# Fitting a helical minibinder to a Tai4 immunity protein

A binder at this site has to cover an oily patch without offending the charges around it. The target, a Vibrionaceae protein of the Tai4 family of type VI secretion amidase immunity proteins, presents helices on which aromatic and aliphatic side chains lie beside glutamates, an arginine and a lysine. Burying the nonpolar groups is generally favorable, whereas taking water from the charged ones has a cost unless they gain a partner.

Target sequence: MEIRRLVGSIGITLCSLSATASPLSTQSDEQLFKNFALASCIATYYKGSDVAKDAITAMQGYREFSELPLESFFEVSYLLEKDDMASYKSKNGSIIELAYCVDFSNSDGVKKLYAKAKSEL

Starting binder sequence: NRRAEAFKLTRIAVRLIVHGSTDFERIRRLLRRIRRLYRDNEEIVSLVREILALVDELEEEHHHHGHYMEVVDEIADVIQELLFSLKTAPNTS

The two are predicted to dock like this:
């Protein structure tokens, strides 16, 4: 099986067709960063689904339209690696990934990472 | 635990790449260590192999200044995929 990612195929196409009217161009760096955090969480915990694939594409857009340092976006992934979802169990004991991901994007951890990223501009 | 080690190695590699390090062989050594830790995981091995190929491109573009940042962005995309796979992969020894 040939292992091909979509990453290299059409970055130019996405930029040349979508960027002139993209709703991402009107979002603040703070909103782009929070949305990146949400998409990162979805990509992680919904891995293998169509929504996770869409989230990965969204992450690329949120990063690309942002003025924040590239390394700051990786700090989100490192924060997510350390995080614990145990408190997001339903009454059936299953993890509620969507509720967790929404709360993660609005968390103090993500807010602190944004403040650090902004200070480094 | 190999997940924690792989995350640490990835973080160091990201820092070197983002800050424009010209020690490309050090970057490759970090990535090869991740591949060794996960040699039983085809998805992770494939992602590392792809990143290693992009590091070769990064080194080439360093001398020409034309497309260096485009290659950095491509590496960033694949490293994000690697981090997703590391987070969700079995942490077997």
């Amino acid at each position: 099986m040939e292992i091909r990612r979509l990453v290299g195929s059409i970055g130019i196409t996405l930029c040349s067709l979508s960027a002139t009217a993209s709703p991402l161009s009107t979002q603040s760096d703070e909103q782009l960063f929070k949305n990146f955090a949400l998409a990162s969480c979805i990509a992680t915990y919904y891995k293998g689904s169509d929504v996770a694939k869409d989230a990965i594409t969204a992450m690329q857009g949120y990063r690309e339209f942002s003025e924040l340092p590239l390394e700051s976006f990786f700090e989100v992934s490192y924060l997510l690696e350390k995080d614990d979802m145990a408190s997001y169990k339903s009454k059936n004991g299953s993890i509620i990934e969507l509720a967790y991901c929404v709360d993660f994007s609005n968390s103090d951890g993500v807010k602190k990472l944004y403040a650090k990223a902004k200070s480094e501009l | 635990n190999r997940r924690a080690e792989a995350f640490k190695l990835t973080r160091i590699a990201v820092r070197l790449i983002v800050h424009g390090s010209t020690d490309f062989e050090r970057i490759r050594r970090l990535l090869r260590r991740i591949r060794r830790l996960y040699r039983d995981n085809e998805e992770i091995v494939s992602l590392v192999r792809e990143i290693l190929a992009l590091v070769d491109e990064l080194e080439e573009e360093h001398h020409h200044h034309g497309h260096y940042m485009e290659v950095v962005d491509e590496i960033a995309d694949v490293i994000q995929e690697l981090l997703f796979s590391l987070k969700t992969a079995p942490n077997t020894s």

The 93-residue binder meets the target mainly through helices 1 and 4. Each trial mutates the parent sequence, meaning the best design up to that point, and is compared with it. All structures and binding outcomes here come from computation, and none is a measurement.

## 1. T88N

The binder's T88, on helix 4, rests against the target's T44 and K47. Asparagine is predicted to be tolerated here. It keeps the K47 contact and hydrogen bonds to the backbone of T44, so one small polar residue seems able to replace another. The parent sequence stays.

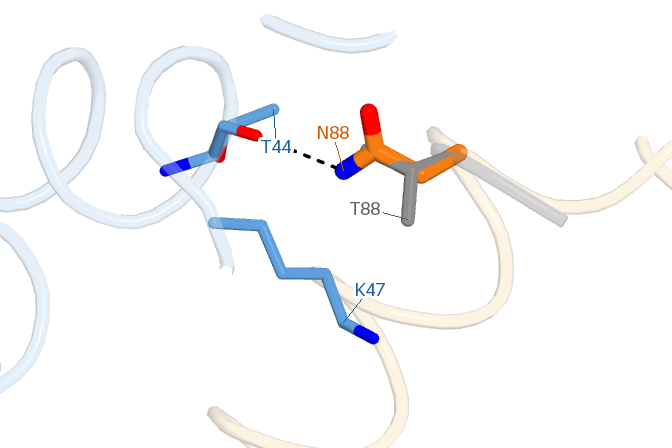
T88N beside the target's T44 and K47, with the old side chain gray, the new one orange and target residues blue, as in all the close-ups. The close-ups each come from a single predicted structure, whose polar contacts are dashed; the text follows the consensus of the predictions, so the two can differ.

## 2. F7N + E81D

On helix 1, the binder's F7 lies against the target's E81. The binder's own E81, on helix 4, has no lasting contact with the target. With both mutated, predicted binding is far weaker, and the pair is dropped. N7 hydrogen bonds to the target's E81 and D81 grazes the target's I56, but the salt bridge from binder R11 to target E75 disappears, along with some helix 4 packing. Either mutation could be responsible.

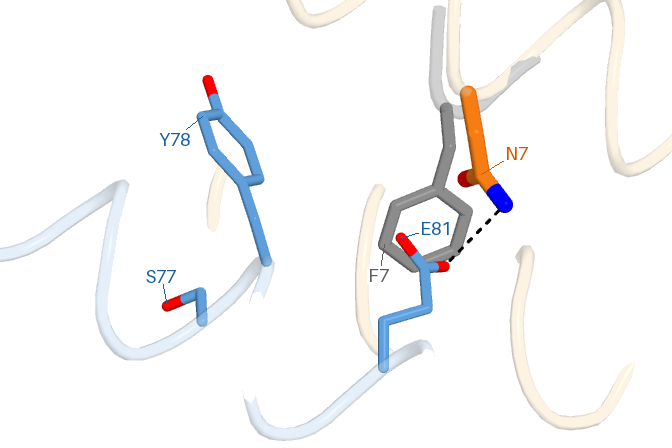
F7N with the target's S77, Y78 and E81.

## 3. F7K + E81D

The phenylalanine against the target's E81 now becomes lysine, and the binder's unengaged E81 is again shortened. This variant is also a much poorer predicted binder and is discarded. K7 forms a salt bridge with the target's E81, yet the same contacts vanish elsewhere. The cause may be the shared E81D, since aspartate is a poor helix former, or the loss of a nonpolar side chain at position 7.

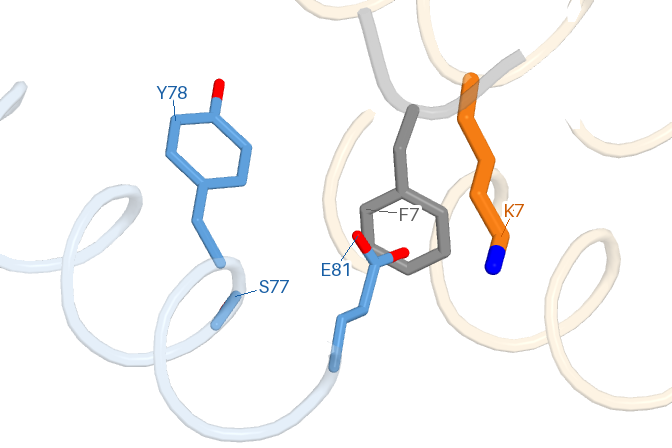
F7K with the target's S77, Y78 and E81.

## 4. F7M

Here the ring touching the target's E81 gives way to methionine, with no accompanying mutation. Predicted affinity is about the same, so F7 remains. M7 contacts the target's Y78 and E81, suggesting that a flexible nonpolar chain can substitute for the ring. The bridge from binder R11 to target E75 is lost here too, so its absence alone cannot explain trials 2 and 3.

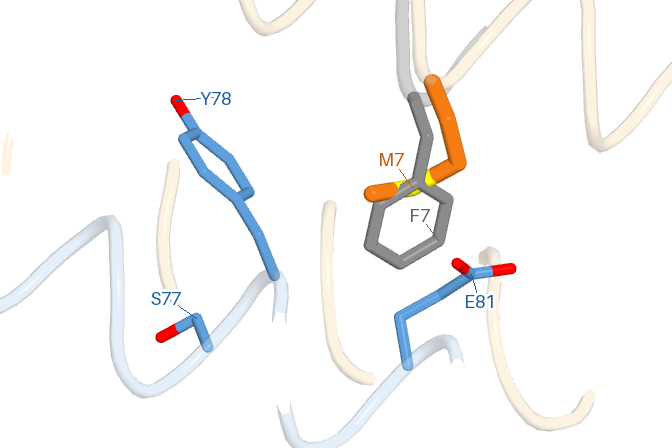
F7M with the target's S77, Y78 and E81.

## 5. V18A

The binder's V18 makes a hydrophobic contact from helix 1 to the target's L70. Trimming it is predicted to be tolerated, though it is not adopted. Alanine only skims the target's L70 and E71, while the binder's R15 settles against E71. The valine contact is probably a minor one.

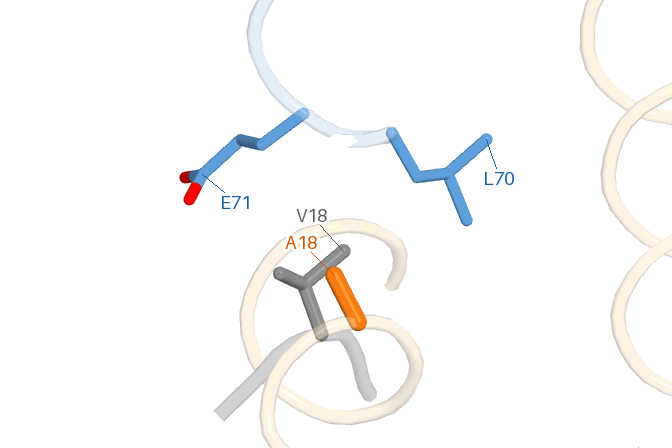
V18A near the target's L70 and E71.

## 6. R3N

Near the start of helix 1, the binder's R3 forms a salt bridge with the target's E81. The asparagine variant is predicted to bind more weakly, and arginine is kept. N3 makes no persistent target contact, and the bridge between binder R11 and target E75 also goes. A short, neutral side chain apparently lacks the reach and charge to secure this end of the helix.

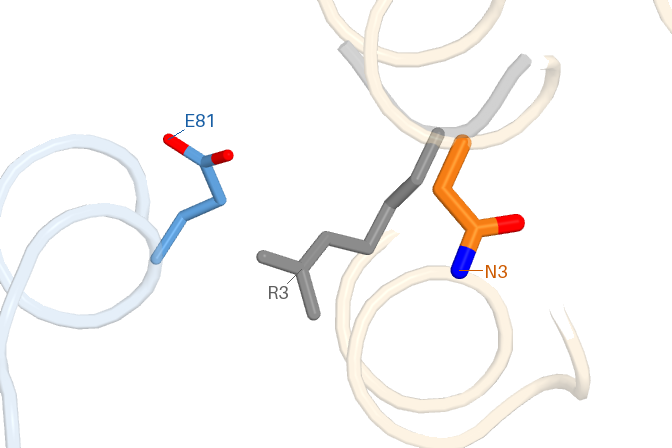
R3N and the target's E81.

## 7. F84I

The binder's F84 projects from helix 4 onto the target's A43, I56 and M59. Isoleucine is predicted to be advantageous, and F84I enters the parent sequence. I84 keeps those partners and adds K47. Farther along the helix, binder D73 gains a salt bridge with target R63, although binder D77 approaches the like-charged target E64. The compact, branched side chain may let the helix seat better than the ring does.

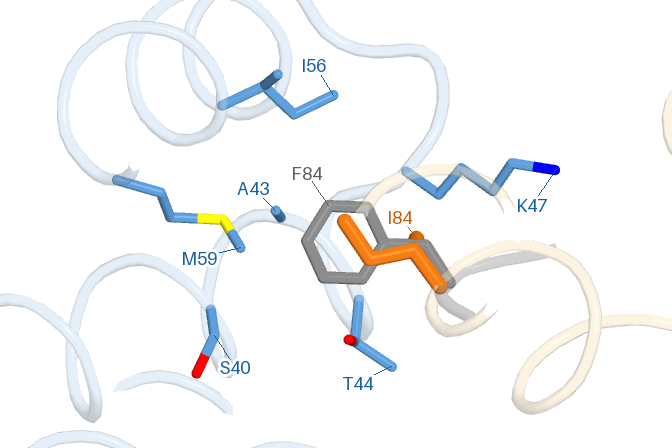
F84I among the target's S40, A43, T44, K47, I56 and M59.

## 8. R11E + R15L

The binder's R11 pairs with the target's E75 and leans on Y78, while its R15 just brushes the target's E71. After both are replaced, predicted affinity is much lower, and the variant is rejected. The model cannot place it reliably, so its contacts are unknown. Removing positive charges and adding a negative one opposite these glutamates plausibly causes repulsion, but neither mutation is tested alone.

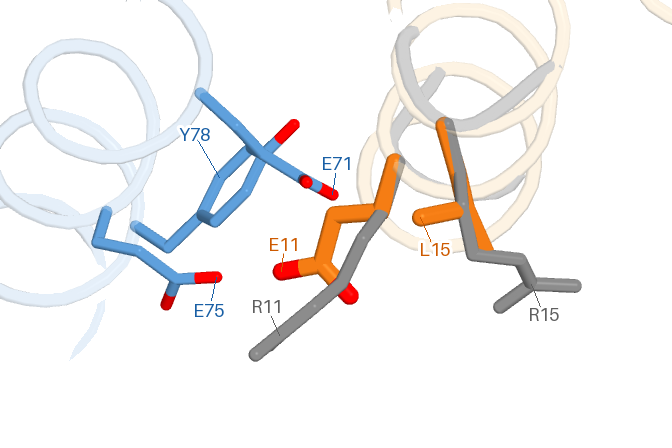
R11E + R15L laid onto the earlier design's pose, with the target's E71, E75 and Y78.

## 9. Q80Y

In the middle of the interface, the binder's Q80 touches the target's M59 and F74 and hydrogen bonds to S77. Tyrosine leaves predicted binding essentially unchanged and is not carried forward. Its ring reaches the target's F36, M59, R63, F73 and F74, but the S77 bond is lost and binder I84 parts from M59. Extra packing may be offset by these losses or by putting a hydroxyl in oily surroundings.

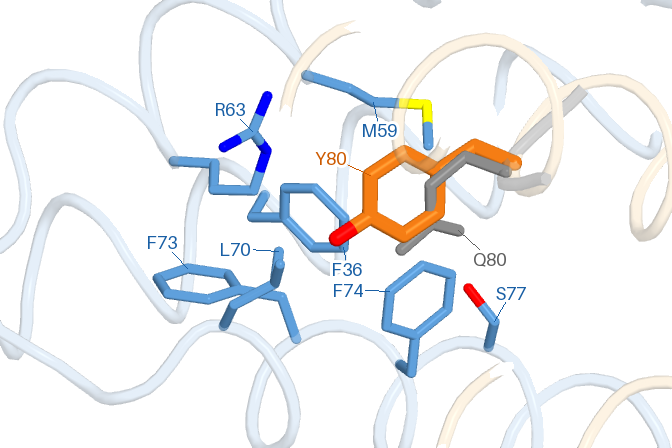
Q80Y among the target's F36, M59, R63, L70, F73, F74 and S77.

## 10. I79L

The binder's I79, on helix 4, sits against the target's F74. Its isomer leucine makes neither a better nor a poorer predicted binder, so I79 stays. L79 meets the same ring, which suggests that nonpolar bulk matters more here than the position of the branch.

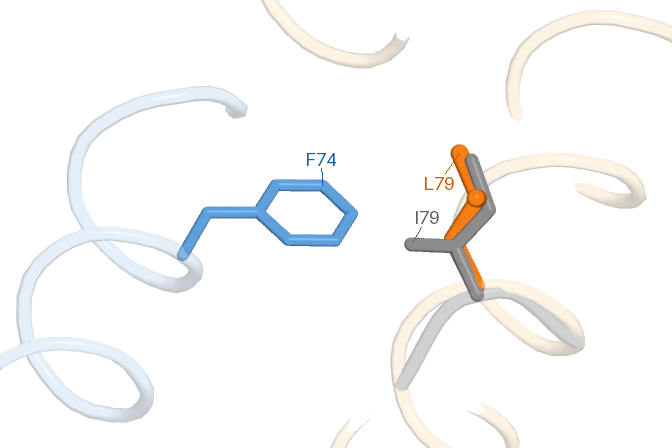
I79L against the target's F74.

## 11. D73E

The binder's D73 engages the target's R63 through a salt bridge and a backbone hydrogen bond. Lengthening it is predicted to be tolerated, and the parent sequence is unchanged. Glutamate loses the backbone bond but retains the bridge, so either acid appears adequate.

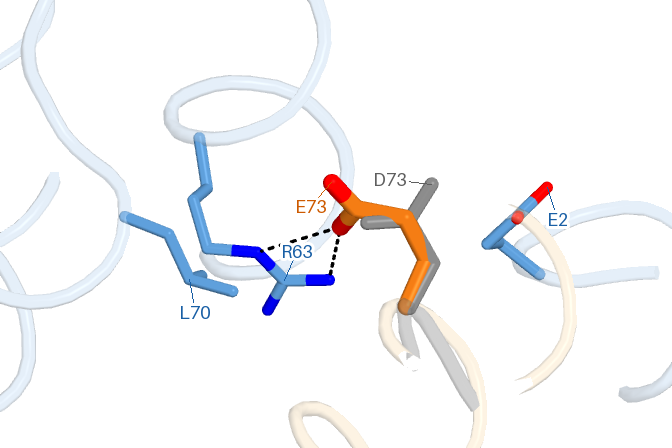
D73E with the target's E2, R63 and L70.

## 12. I84M

The binder's I84 nestles among the target's A43, K47, I56 and M59. With methionine, predicted binding is weaker, so isoleucine is retained. M84 trades K47 for T44, and binder D73 loses its hold on target R63. The longer chain may shift helix 4, showing how an equally hydrophobic residue can fit less well.

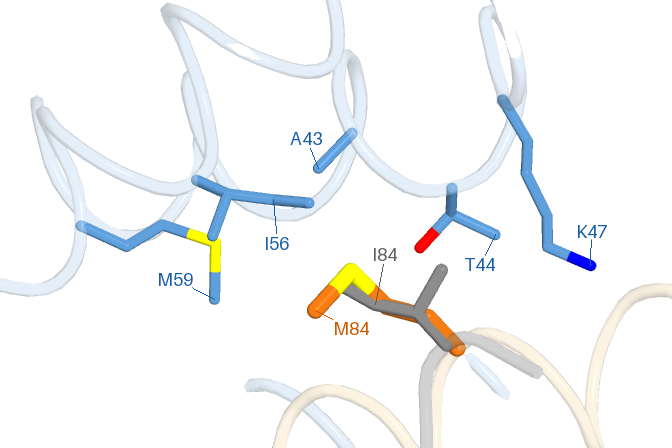
I84M among the target's A43, T44, K47, I56 and M59.

## 13. D73E + I84F

This trial lengthens the acid paired with the target's R63 and restores phenylalanine where I84 meets the target's A43, K47, I56 and M59. The combination is predicted to be damaging and is set aside. E73 keeps the salt bridge, but F84 misses K47, and binder Q80 separates from target F74. Because D73E alone is tolerated, the ring is the likely cause, in agreement with trial 7.

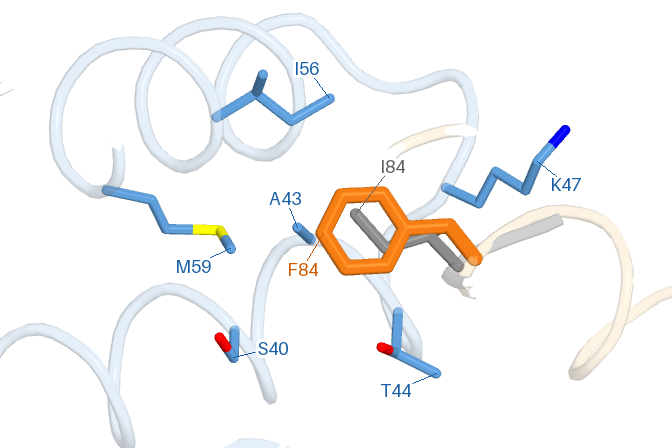
I84F among the target's S40, A43, T44, K47, I56 and M59.

## 14. Q80F + K87H

The binder's Q80 contacts the target's M59, F74 and S77. Two turns along, its K87 lies against the target's T44 and E81 and hydrogen bonds to the backbone of E81 and D83. The double mutant is predicted to bind more tightly and becomes the parent sequence.

F80 fits among the target's F36, M59, R63, L70, F73 and F74. H87 touches the target's T44, L80 and E81 and hydrogen bonds to Y45. Phenylalanine may suit the pocket because it has no hydroxyl to bury, and histidine offers both a flat surface and a polar group. Neither is tested alone, and tyrosine at 80 brought no predicted gain, so the credit belongs to the pair.

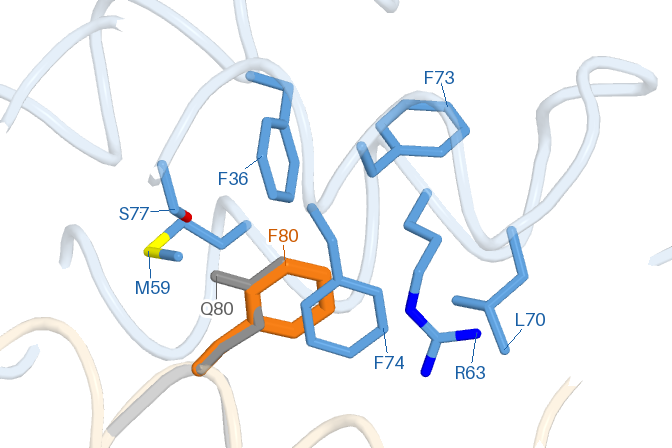
Q80F among the target's F36, M59, R63, L70, F73, F74 and S77.

## 15. E81I + I84N

The binder's E81 now touches the target's I56, while its I84 contacts the target's A43, K47, I56 and M59. Mutating both leaves predicted affinity about level, and neither change is kept. I81 lies against I56, and N84 exchanges the old packing for a hydrogen bond to the target's T44. That bond or the new isoleucine may compensate, so this does not establish that asparagine alone would be tolerated.

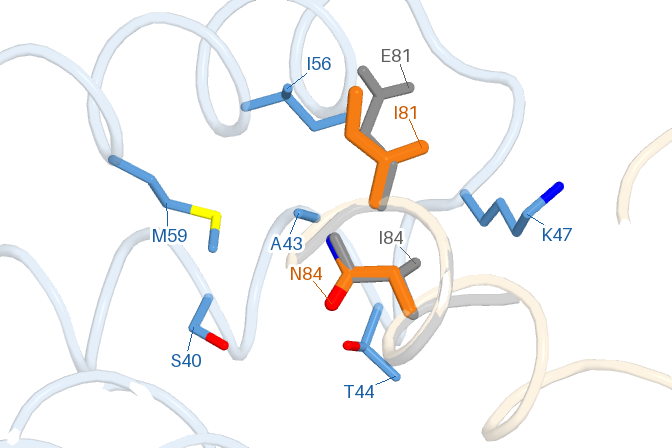
I84N + E81I with the target's S40, A43, T44, K47, I56 and M59.

## 16. S85D

The binder's S85, on helix 4, makes only glancing contact with the target's K47. Aspartate is predicted to be tolerated, and serine stays. D85 forms a salt bridge with K47, while binder I84 loses contact with that lysine. The changes may cancel, and a surface ion pair often gains little because water already solvates both charges.

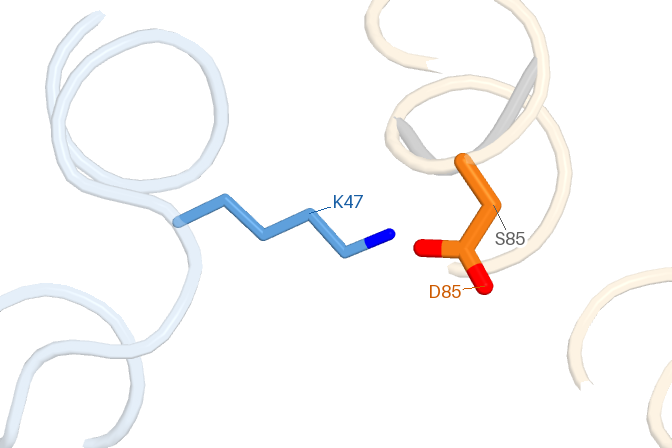
S85D beside the target's K47.

## 17. H19Y

From helix 1, the binder's H19 hydrogen bonds to the target's E71. The tyrosine variant is a comparable predicted binder and is not taken forward. Y19 scarcely reaches E71, implying that the hydrogen bond contributes little.

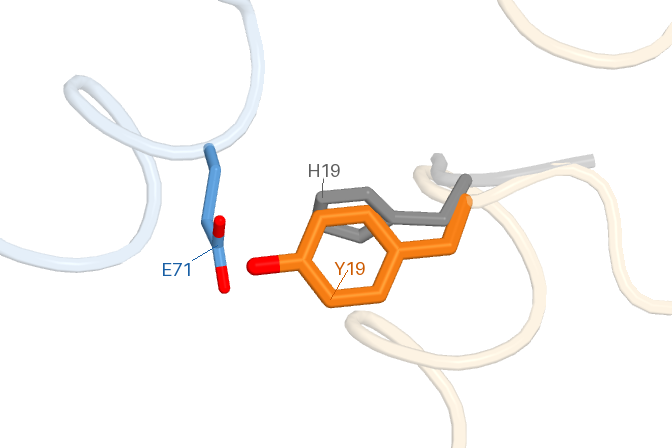
H19Y near the target's E71.

## 18. L83E

The binder's L83 covers the target's F74, S77 and Y78 from helix 4. Predicted affinity is lower with glutamate, so leucine remains. E83 still touches F74 and hydrogen bonds to S77, but it loses Y78. The new bond probably cannot repay the cost of placing a charge against aromatic surface.

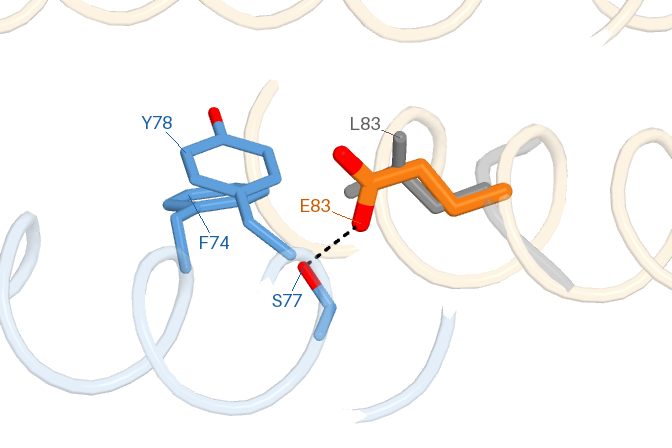
L83E against the target's F74, S77 and Y78.

## The resulting design

The best design overall comes from trial 14 and carries Q80F + F84I + K87H. Its interface is modelled with confidence, and its predicted binding is far stronger than that of the starting design.

Final binder sequence: NRRAEAFKLTRIAVRLIVHGSTDFERIRRLLRRIRRLYRDNEEIVSLVREILALVDELEEEHHHHGHYMEVVDEIADVIFELLISLHTAPNTS

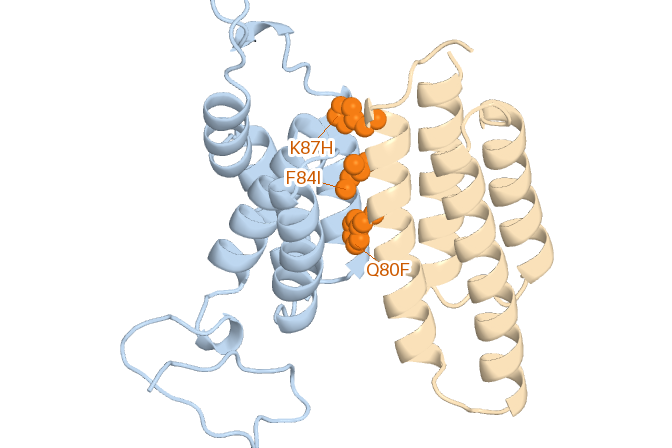
The whole final complex, with the target pale blue, the binder pale orange and side chains that differ from the start shown as orange spheres.

## What this target wants from a binder

The predictions favor a well-fitted, largely nonpolar face on binder helix 4. Phenylalanine at 80 occupies the pocket around the target's F36, M59, F73 and F74, and is favored together with histidine at 87, which reaches the target's Y45. Position 83 suits leucine over the target's F74 and Y78. At 84, beside the target's A43, I56 and M59, compact isoleucine is preferred to phenylalanine or methionine.

On helix 1, the predictions favor positive charge opposite the target's glutamates: arginine at 3 for E81, and arginines at 11 and 15, tested only together, for E75 and E71. Binder position 7 accepts phenylalanine or methionine, 79 accepts isoleucine or leucine, and 73 can meet the target's R63 with either acid. Positions 18, 19, 85 and 88 tolerate the substitutions tried.

The changes to avoid are glutamate at 83, stripping the helix 1 arginines, and combining a polar residue at 7 with aspartate at binder position 81. An added salt bridge or hydrogen bond is not enough to raise predicted affinity here, so judge each one against the packing it displaces.